Interviewer: The target is a universal stress protein from Kurthia: MYKNIIIAMDGSENAKKALDRAVVLAKMNKAKLYIVNIIDTRTWANIEAHNAEKLQQEAEVFSKSLMDSYNEAELADIEDVNIIVEAGSPRTMITHEISRRVNADLIICGASGLSKTARFLLGSVSENIVRTAECDVLVIRHQ

The starting nanobody, numbered sequentially, is: QVQLQESGGGLVQAGGSLRLSCAASGNIFRYNTMGWYRQAPGKEREFVAAITASGKTNYADSVKGRFTISRDNAKNTVYLQMNSLKPEDTAVYYCASGGELYWGQGTQVTVSS

In silico complex, binder last:
Amino acid sequence: MYKNIIIAMDGSENAKKALDRAVVLAKMNKAKLYIVNIIDTRTWANIEAHNAEKLQQEAEVFSKSLMDSYNEAELADIEDVNIIVEAGSPRTMITHEISRRVNADLIICGASGLSKTARFLLGSVSENIVRTAECDVLVIRHQ
Amino acid sequence: QVQLQESGGGLVQAGGSLRLSCAASGNIFRYNTMGWYRQAPGKEREFVAAITASGKTNYADSVKGRFTISRDNAKNTVYLQMNSLKPEDTAVYYCASGGELYWGQGTQVTVSS
């Protein structure tokens, strides 16, 4: 069914639950899984050499934390897992640049939670993904 | 950002061997799938071999048994050992990372008869 699945990481607790579901779906579909973390650098200082080093450090921290939180058996059944950490605008990079480059047919993201009236809420990145993605989107609700 | 540099290409007689290397920059090399692709003149780029972060390998049918992909995470390097080379293996060989997101510049392999 799905061959190329992106899981959009936004650093929230809901992102972890969305990742757990993405791992299950990738196994079921024997799909390539792309764990994508776009670090929003629009607020970073203007020193480009420091930004490149900082991006590499944050990518290592993210990747190590991710690998430490999953045991080897959970990931061993997925044929192809890639961790992608890039600097840029999460809104456009996930739905256009990365999605097109990997021929994504599913983007998975998390929801923020429920309002006081139990209404479904999206974060700003997830809302943009739902609105602008060129492929199927699965929003994982906090439960 | 990931940068990839291939080396080890050249001219070799049919039946011979070459070992390609791809040096990757960045600390995330060991977490990603690395692969080799090739493009002969007038043809589309085609898959050759891949190795996952956990070490699982996959090969195109045309190279199974002759080519071996391996990785050295300490050196941030992936290798392609090419044995029993044939003229049809002549191509520019490209290293790829991040499931085909990042590409090197390529290295020419020419197999003479």
């Amino acid at each position: 069914m799905y061959k190329n699945i992106i899981i959009a990481m936004d650093g929230s607790e809901n992102a972890k639950k969305a990742l757990d579901r993405a791992v299950v779906l990738a196994k079921m579909n024997k799909a390539k899984l792309y764990i994508v973390n776009i670090i929003d650098t629009r607020t970073w200082a203007n020193i480009e050499a420091h930004n490149a080093e900082k991006l590499q450090q944050e990518a290592e921290v993210f990747s190590k934390s991710l690998m430490d939180s999953y045991n080897e058996a959970e990931l061993a059944d997925i044929e192809d897992v890639n961790i992608i950490v890039e600097a840029g605008s999460p809104r456009t990079m996930i739905t256009h640049e990365i999605s097109r480059r990997v021929n994504a047919d599913l983007i998975i993201c998390g929801a923020s939670g429920l309002s006081k009236t139990a209404r479904f809420l999206l974060g700003s990145v997830s809302e943009n993904i739902v609105r602008t993605a060129e492929c199927d989107v699965l929003v994982i609700r906090h439960q | 950002q990931v940068q990839l540099q291939e080396s080890g290409g050249g001219l070799v007689q049919a039946g011979g061997s070459l070992r390609l290397s791809c040096a990757a920059s960045g600390n995330i090399f060991r977490y990603n799938t690395m692969g080799w692709y090739r493009q002969a003149p007038g043809k589309e780029r085609e898959f050759v071999a891949a190795i996952t972060a956990s070490g699982k390998t996959n090969y195109a049918d045309s190279v199974k048994g002759r080519f071996t992909i391996s990785r050295d995470n300490a050196k941030n390097t992936v290798y392609l050992q090419m044995n029993s080379l044939k003229p049809e293996d002549t191509a520019v060989y490209y290293c790829a990372s991040g499931g085909e997101l990042y590409w090197g510049q390529g290295t020419q392999v020419t197999v003479s008869s």

Designer: All structures and binding effects here come from computational prediction, not laboratory measurement.

Interviewer: Sort the nanobody's Tyr31→Asp with Leu101→Met: predicted stronger binder, weaker binder, or no change?

Designer: Weaker, as predicted, so the starting design remains our template. Tyr31 in CDR1 rests against the target's Ser63, Met67 and Ile83, and Leu101 in CDR3 against its Ile84, Arg101 and Val102. The variant has no reliable placement, but a small, charged aspartate probably suits Tyr31's largely hydrophobic site poorly.

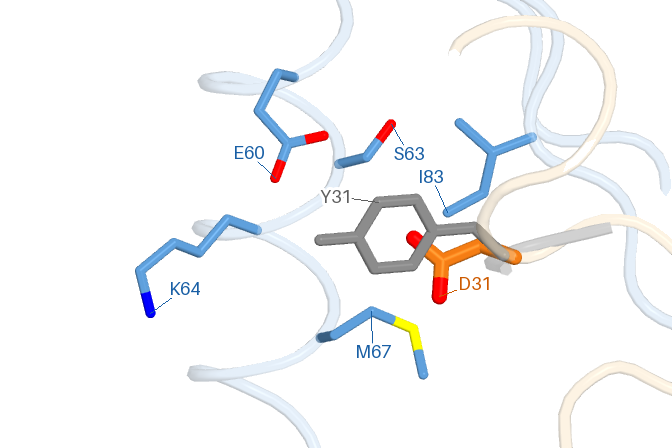
Tyr31→Asp overlaid on the template near target Ser63, Met67 and Ile83, with old side chains gray, new orange and target residues blue. Throughout, dashed lines are the polar contacts of just the one model drawn; some don't hold up in repeat predictions, and the text doesn't count them.

Interviewer: Judge Thr52→Phe, Gly55→Ser and Lys56→Asn in CDR2: does predicted binding drop?

Designer: Yes, it drops, and the template stays. Thr52 lies against the target's Glu79, Lys56 grazes it, and Gly55 has no consistent contact. The variant's position is uncertain, though phenylalanine may be too bulky and oily beside that acidic loop.

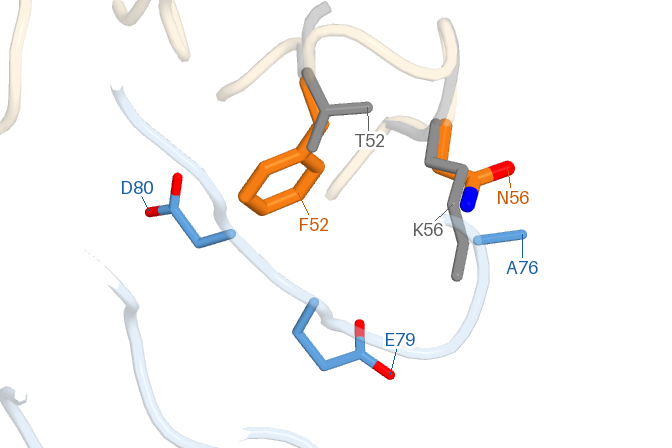
Thr52→Phe and Lys56→Asn overlaid on the template near target Ala76, Glu79 and Asp80.

Interviewer: Do Ala53→Ser and Leu101→Met compromise modelled recognition?

Designer: No, predicted recognition improves, making this the template. Position 53 has no stable contact either way. Met101 keeps leucine's contacts, including the hydrogen bond between its backbone and target Arg101, and also reaches target Ile98. Flexible methionine may fit this hydrophobic patch well, though either substitution could be responsible.

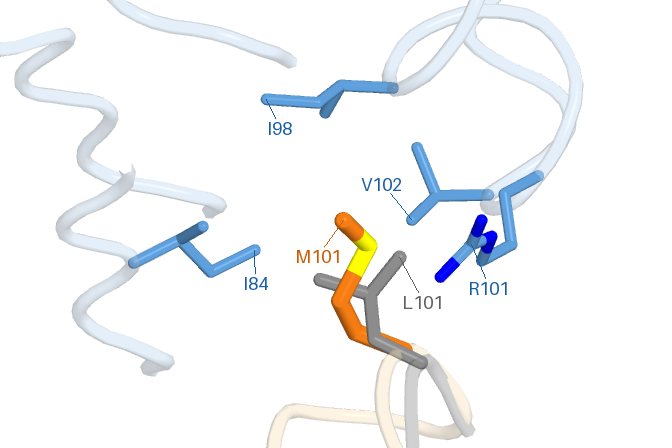
Leu101→Met beside target Ile84, Ile98, Arg101 and Val102.

Interviewer: How would you describe the predicted impact of Thr33→Gln, Thr52→His and Met101→Asp?

Designer: Strongly negative, most likely, so we keep the template. Thr33 hydrogen-bonds to the target's Asp80 and Asn82, while Thr52 only brushes its Glu79. No trustworthy complex emerges. Putting a charge into Met101's hydrophobic site is a plausible cause, as is crowding at position 33.

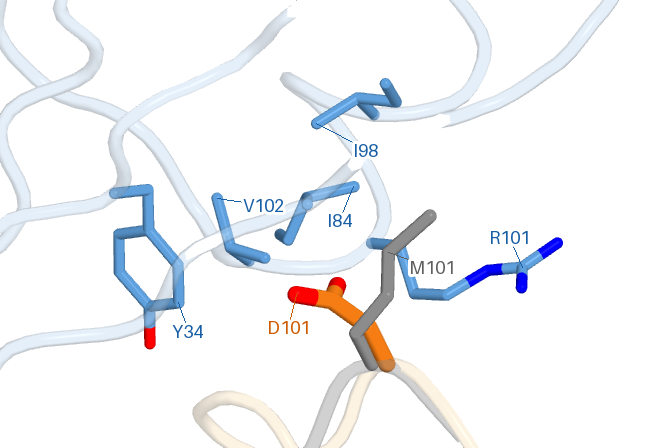
Met101→Asp overlaid on the template near target Tyr34, Ile84, Ile98, Arg101 and Val102.

Interviewer: Where do Asn27→Arg and Tyr102→Phe fall: stronger, weaker or unchanged?

Designer: Much weaker in the prediction, and neither is kept. Asn27 touches the target's Gln56, and Tyr102 hydrogen-bonds to its Glu86. The variant cannot be placed with confidence. Phenylalanine lacks the hydroxyl for that bond, although arginine could share the blame.

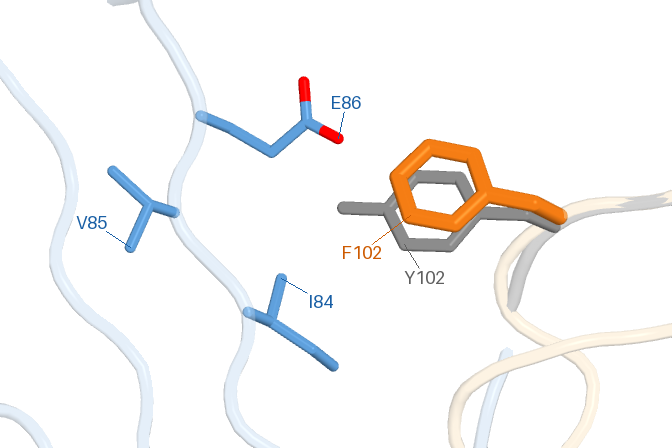
Tyr102→Phe overlaid on the template near target Ile84, Val85 and Glu86.

Interviewer: With Ser54→Thr and Asn58→Lys, does predicted binding drop?

Designer: No, it climbs sharply, and this becomes the template. Neither original CDR2 residue holds a consistent contact, nor does Thr54 here. Lys58, however, forms a salt bridge with the target's Glu79. A positive charge beside this acidic stretch plausibly helps, though the pair isn't separated.

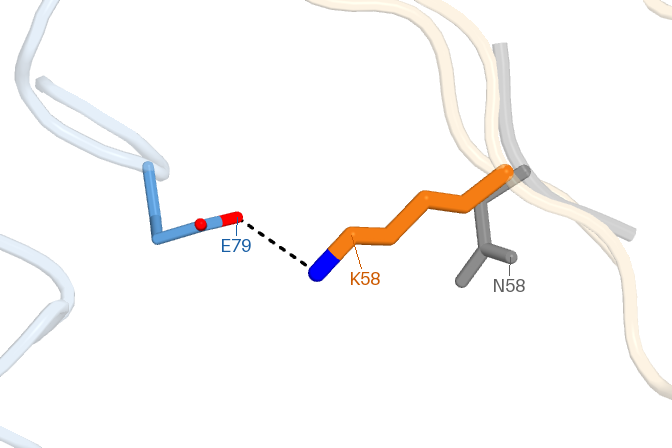
Asn58→Lys beside target Glu79.

Interviewer: Is modelled recognition compromised by Asn27→Ile, Thr33→Ser and Thr57→Ile?

Designer: No, it is predicted to improve, and all three enter the template. Ser33 keeps threonine's hydrogen bonds and adds a side-chain bond to target Asn82. Ile27 gives up target Gln56, and position 57 remains without steady contact. The binder's Ile28 now settles against the target's Glu60, Lys64 and Ile83, while its Gly99 loses a bond to Asn82. CDR1 may be seated better overall.

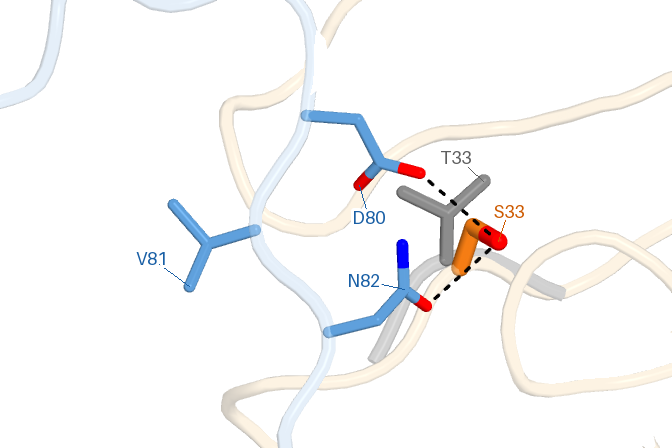
Thr33→Ser beside target Asp80, Val81 and Asn82.

Interviewer: What impact do you expect from Thr52→Val and Ser53→Phe?

Designer: Negative, most likely, so the template stands. By now, Thr52 hydrogen-bonds to the backbone of target Glu79, and Ser53 to target Asp80 and the Val81 backbone. Those bonds vanish, though Phe53 reaches the target's Glu72, Leu75 and Val81. The added packing apparently cannot replace the small hydroxyls.

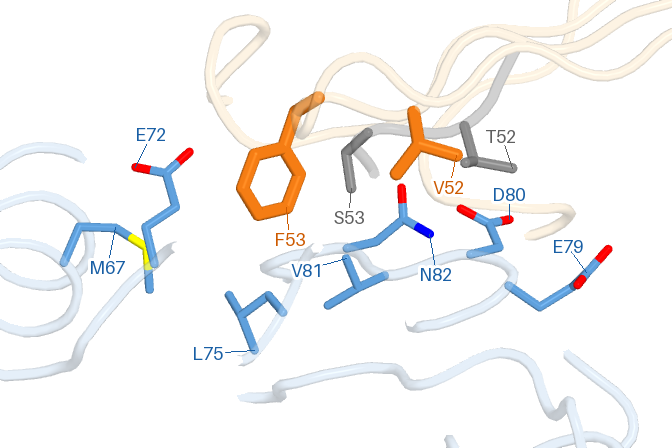
Thr52→Val and Ser53→Phe near target Glu72, Leu75, Glu79, Asp80 and Val81.

Interviewer: Sort Ile28→Val, Ser33→His and Gly98→Arg: stronger, weaker or unchanged?

Designer: Far weaker, by prediction, and we discard them. Val28 and His33 retain their predecessors' partners. Arg98, replacing a glycine on the fringe, gains a salt bridge to target Glu60 and a bond to the Ile83 backbone. Yet the binder's Met101 loses its backbone bond and Tyr102 its packing. Bulkier residues may displace CDR3, but the contacts don't fully explain the loss.

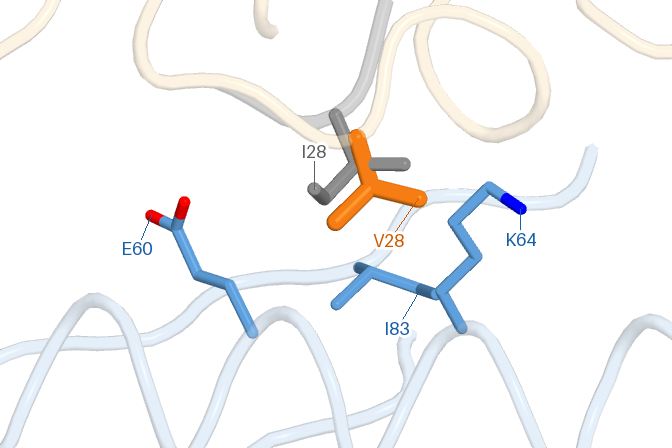
Ile28→Val beside target Glu60, Lys64 and Ile83.

Interviewer: Judge Tyr31→Lys with Asn32→Thr: does predicted binding fall?

Designer: Yes, steeply, leaving the template unchanged. Tyr31 now lies across the target's Lys64, Met67, Asp68, Val81 and Ile83, hydrogen-bonding to Asp68 and the Met67 backbone. Lysine keeps the Ile83 contacts and finds a salt bridge to target Glu72, but abandons the rest. Thr32 loses asparagine's bond to the Ile83 backbone. The new charge pair seems poor compensation.

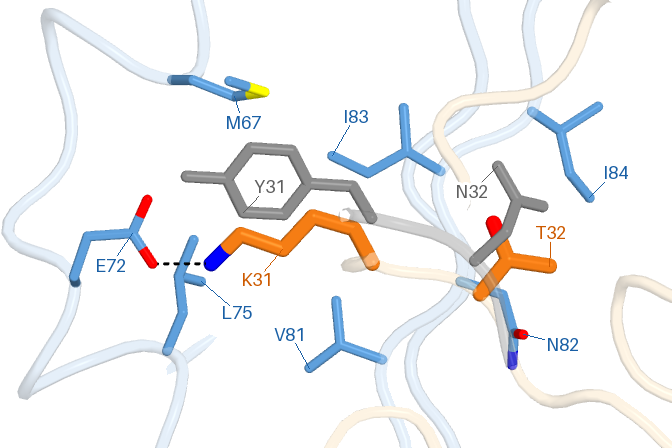
Tyr31→Lys and Asn32→Thr near target Met67, Glu72, Val81, Asn82 and Ile83.

Interviewer: Do Thr54→Tyr, Glu100→Trp and Tyr102→Phe compromise modelled recognition?

Designer: Yes, predicted recognition suffers badly, and none carries forward. Thr54 in this template hydrogen-bonds to the backbone of target Ile78 and Glu79; tyrosine trades that for packing against Glu72, Leu75 and Val81. Phe102 loses the bond to target Glu86, and position 100 stays peripheral. Again, extra ring surface seems not to repay lost hydrogen bonds.

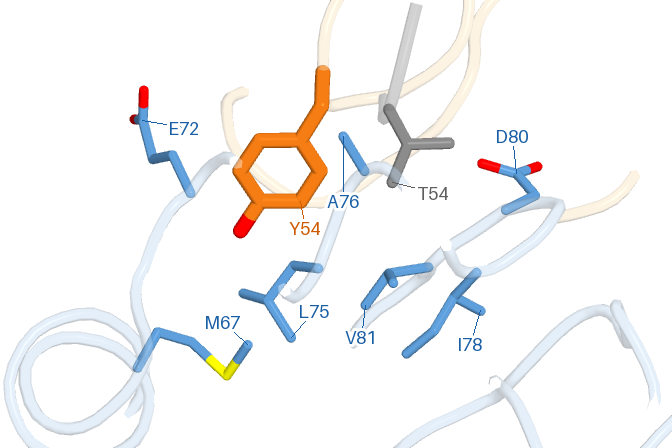
Thr54→Tyr near target Glu72, Leu75, Ile78 and Val81.

Interviewer: Describe the predicted impact of Tyr31→Glu and Lys56→Ser.

Designer: Very negative, most likely, so the template holds. Tyr31's ring goes, along with Lys56, which bonds to the backbone of target Ala76 and leans on Glu79. With no dependable structure, I can only infer that glutamate near target Asp68, and one less lysine, suit this acidic surface poorly.

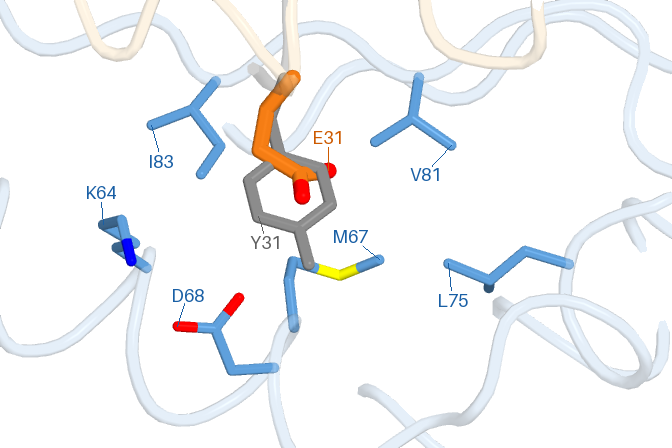
Tyr31→Glu overlaid on the template near target Lys64, Met67, Asp68, Val81 and Ile83.

Interviewer: Stronger, weaker or unchanged for Gly26→Tyr, Tyr31→Ile and Asn32→Asp?

Designer: Predicted much weaker, and not adopted. The binder shifts, moving its Ile28 toward the target's Val85 and Glu86. Ile31 keeps its backbone pairing with target Ile83 but loses Met67 and Asp68. Asp32 cannot donate asparagine's side-chain hydrogen bond, and position 26 stays marginal. Hydrophobicity alone seems insufficient at position 31.

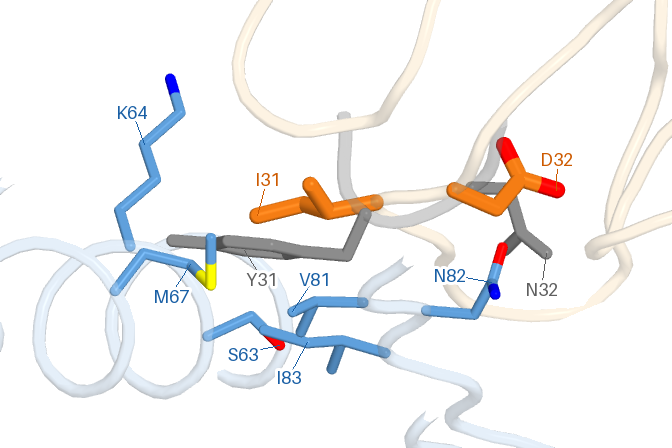
Tyr31→Ile and Asn32→Asp, with the old binder overlaid on the new pose, near target Ser63, Lys64, Met67, Asn82 and Ile83.

Interviewer: Does predicted binding drop with Thr54→Ser and Met101→Leu?

Designer: Yes, heavily, so the template is retained. Both restore starting residues. Leu101 makes all of methionine's contacts and touches target Ile98, so that contact isn't unique to methionine. Ser54 loses the bonds to target Ile78 and Glu79, and the binder's Ile28 and Tyr31 leave target Lys64. Threonine's methyl may help position its hydroxyl, though this pair cannot prove it.

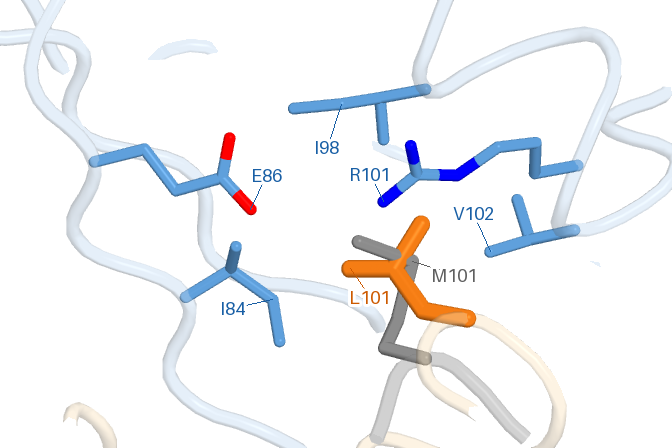
Met101→Leu near target Ile84, Ile98, Arg101 and Val102.

Interviewer: Do Gly26→Leu and Ser33→Tyr compromise modelled recognition?

Designer: Yes, severely in the prediction, and the template stays. Leu26 touches target Gln56, where glycine merely skimmed Glu60. Tyr33 keeps its backbone bond to target Asn82 but only rests against Asp80, losing serine's side-chain bonds. The binder's Ile28 also leaves Glu60 and Lys64, suggesting that the added bulk unseats CDR1.

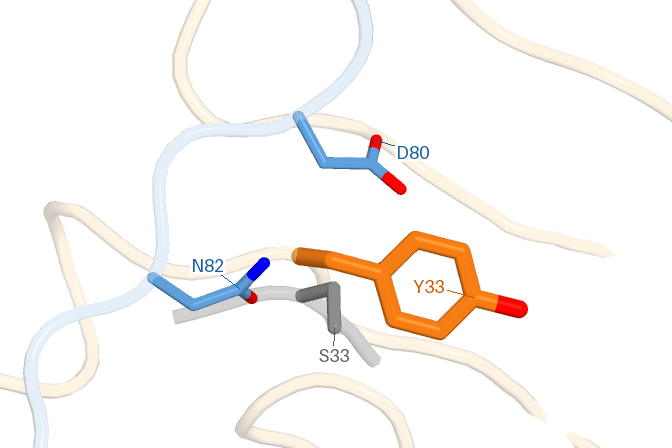
Ser33→Tyr beside target Asp80 and Asn82.

Interviewer: Which design is best overall?

Designer: The one combining Asn27→Ile, Thr33→Ser, Ala53→Ser, Ser54→Thr, Thr57→Ile, Asn58→Lys and Leu101→Met. It is predicted to bind far better than the start, with a confidently modelled interface, although Lys58's salt bridge no longer features.

Its sequence is: QVQLQESGGGLVQAGGSLRLSCAASGIIFRYNSMGWYRQAPGKEREFVAAITSTGKIKYADSVKGRFTISRDNAKNTVYLQMNSLKPEDTAVYYCASGGEMYWGQGTQVTVSS

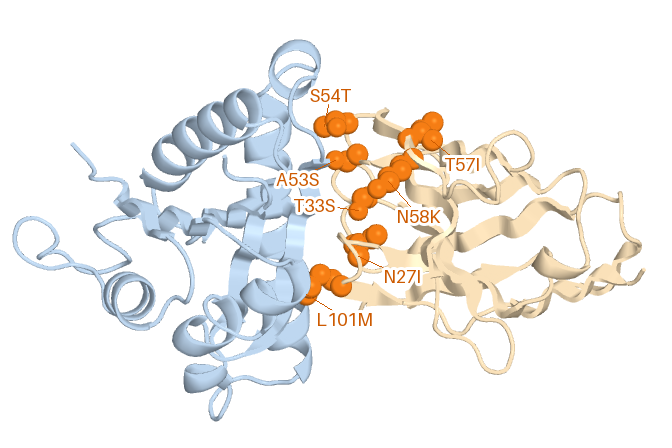
The final complex, target pale blue and binder pale orange, with side chains that differ from the start as orange spheres.

Interviewer: What does this target want from a binder?

Designer: The predictions favor a binder that follows the target's loop and strand from Ile78 to Glu86. In CDR1, that means hydrophobic Ile28 and aromatic, hydrogen-bonding Tyr31 against the neighboring helix, with Asn32 and a small Ser33 bonding to the strand. CDR2 does best with small hydroxyl residues at 52, 53 and 54, and lysines at 56 and 58 near the acidic loop. CDR3 needs a hydrophobic residue at 101 and tyrosine at 102 for the target's Glu86.

The predictions discourage replacing Tyr31, placing acid at 101, and adding bulk at 33 or 52 to 54. Since substitutions always come in groups here, each preference remains an inference.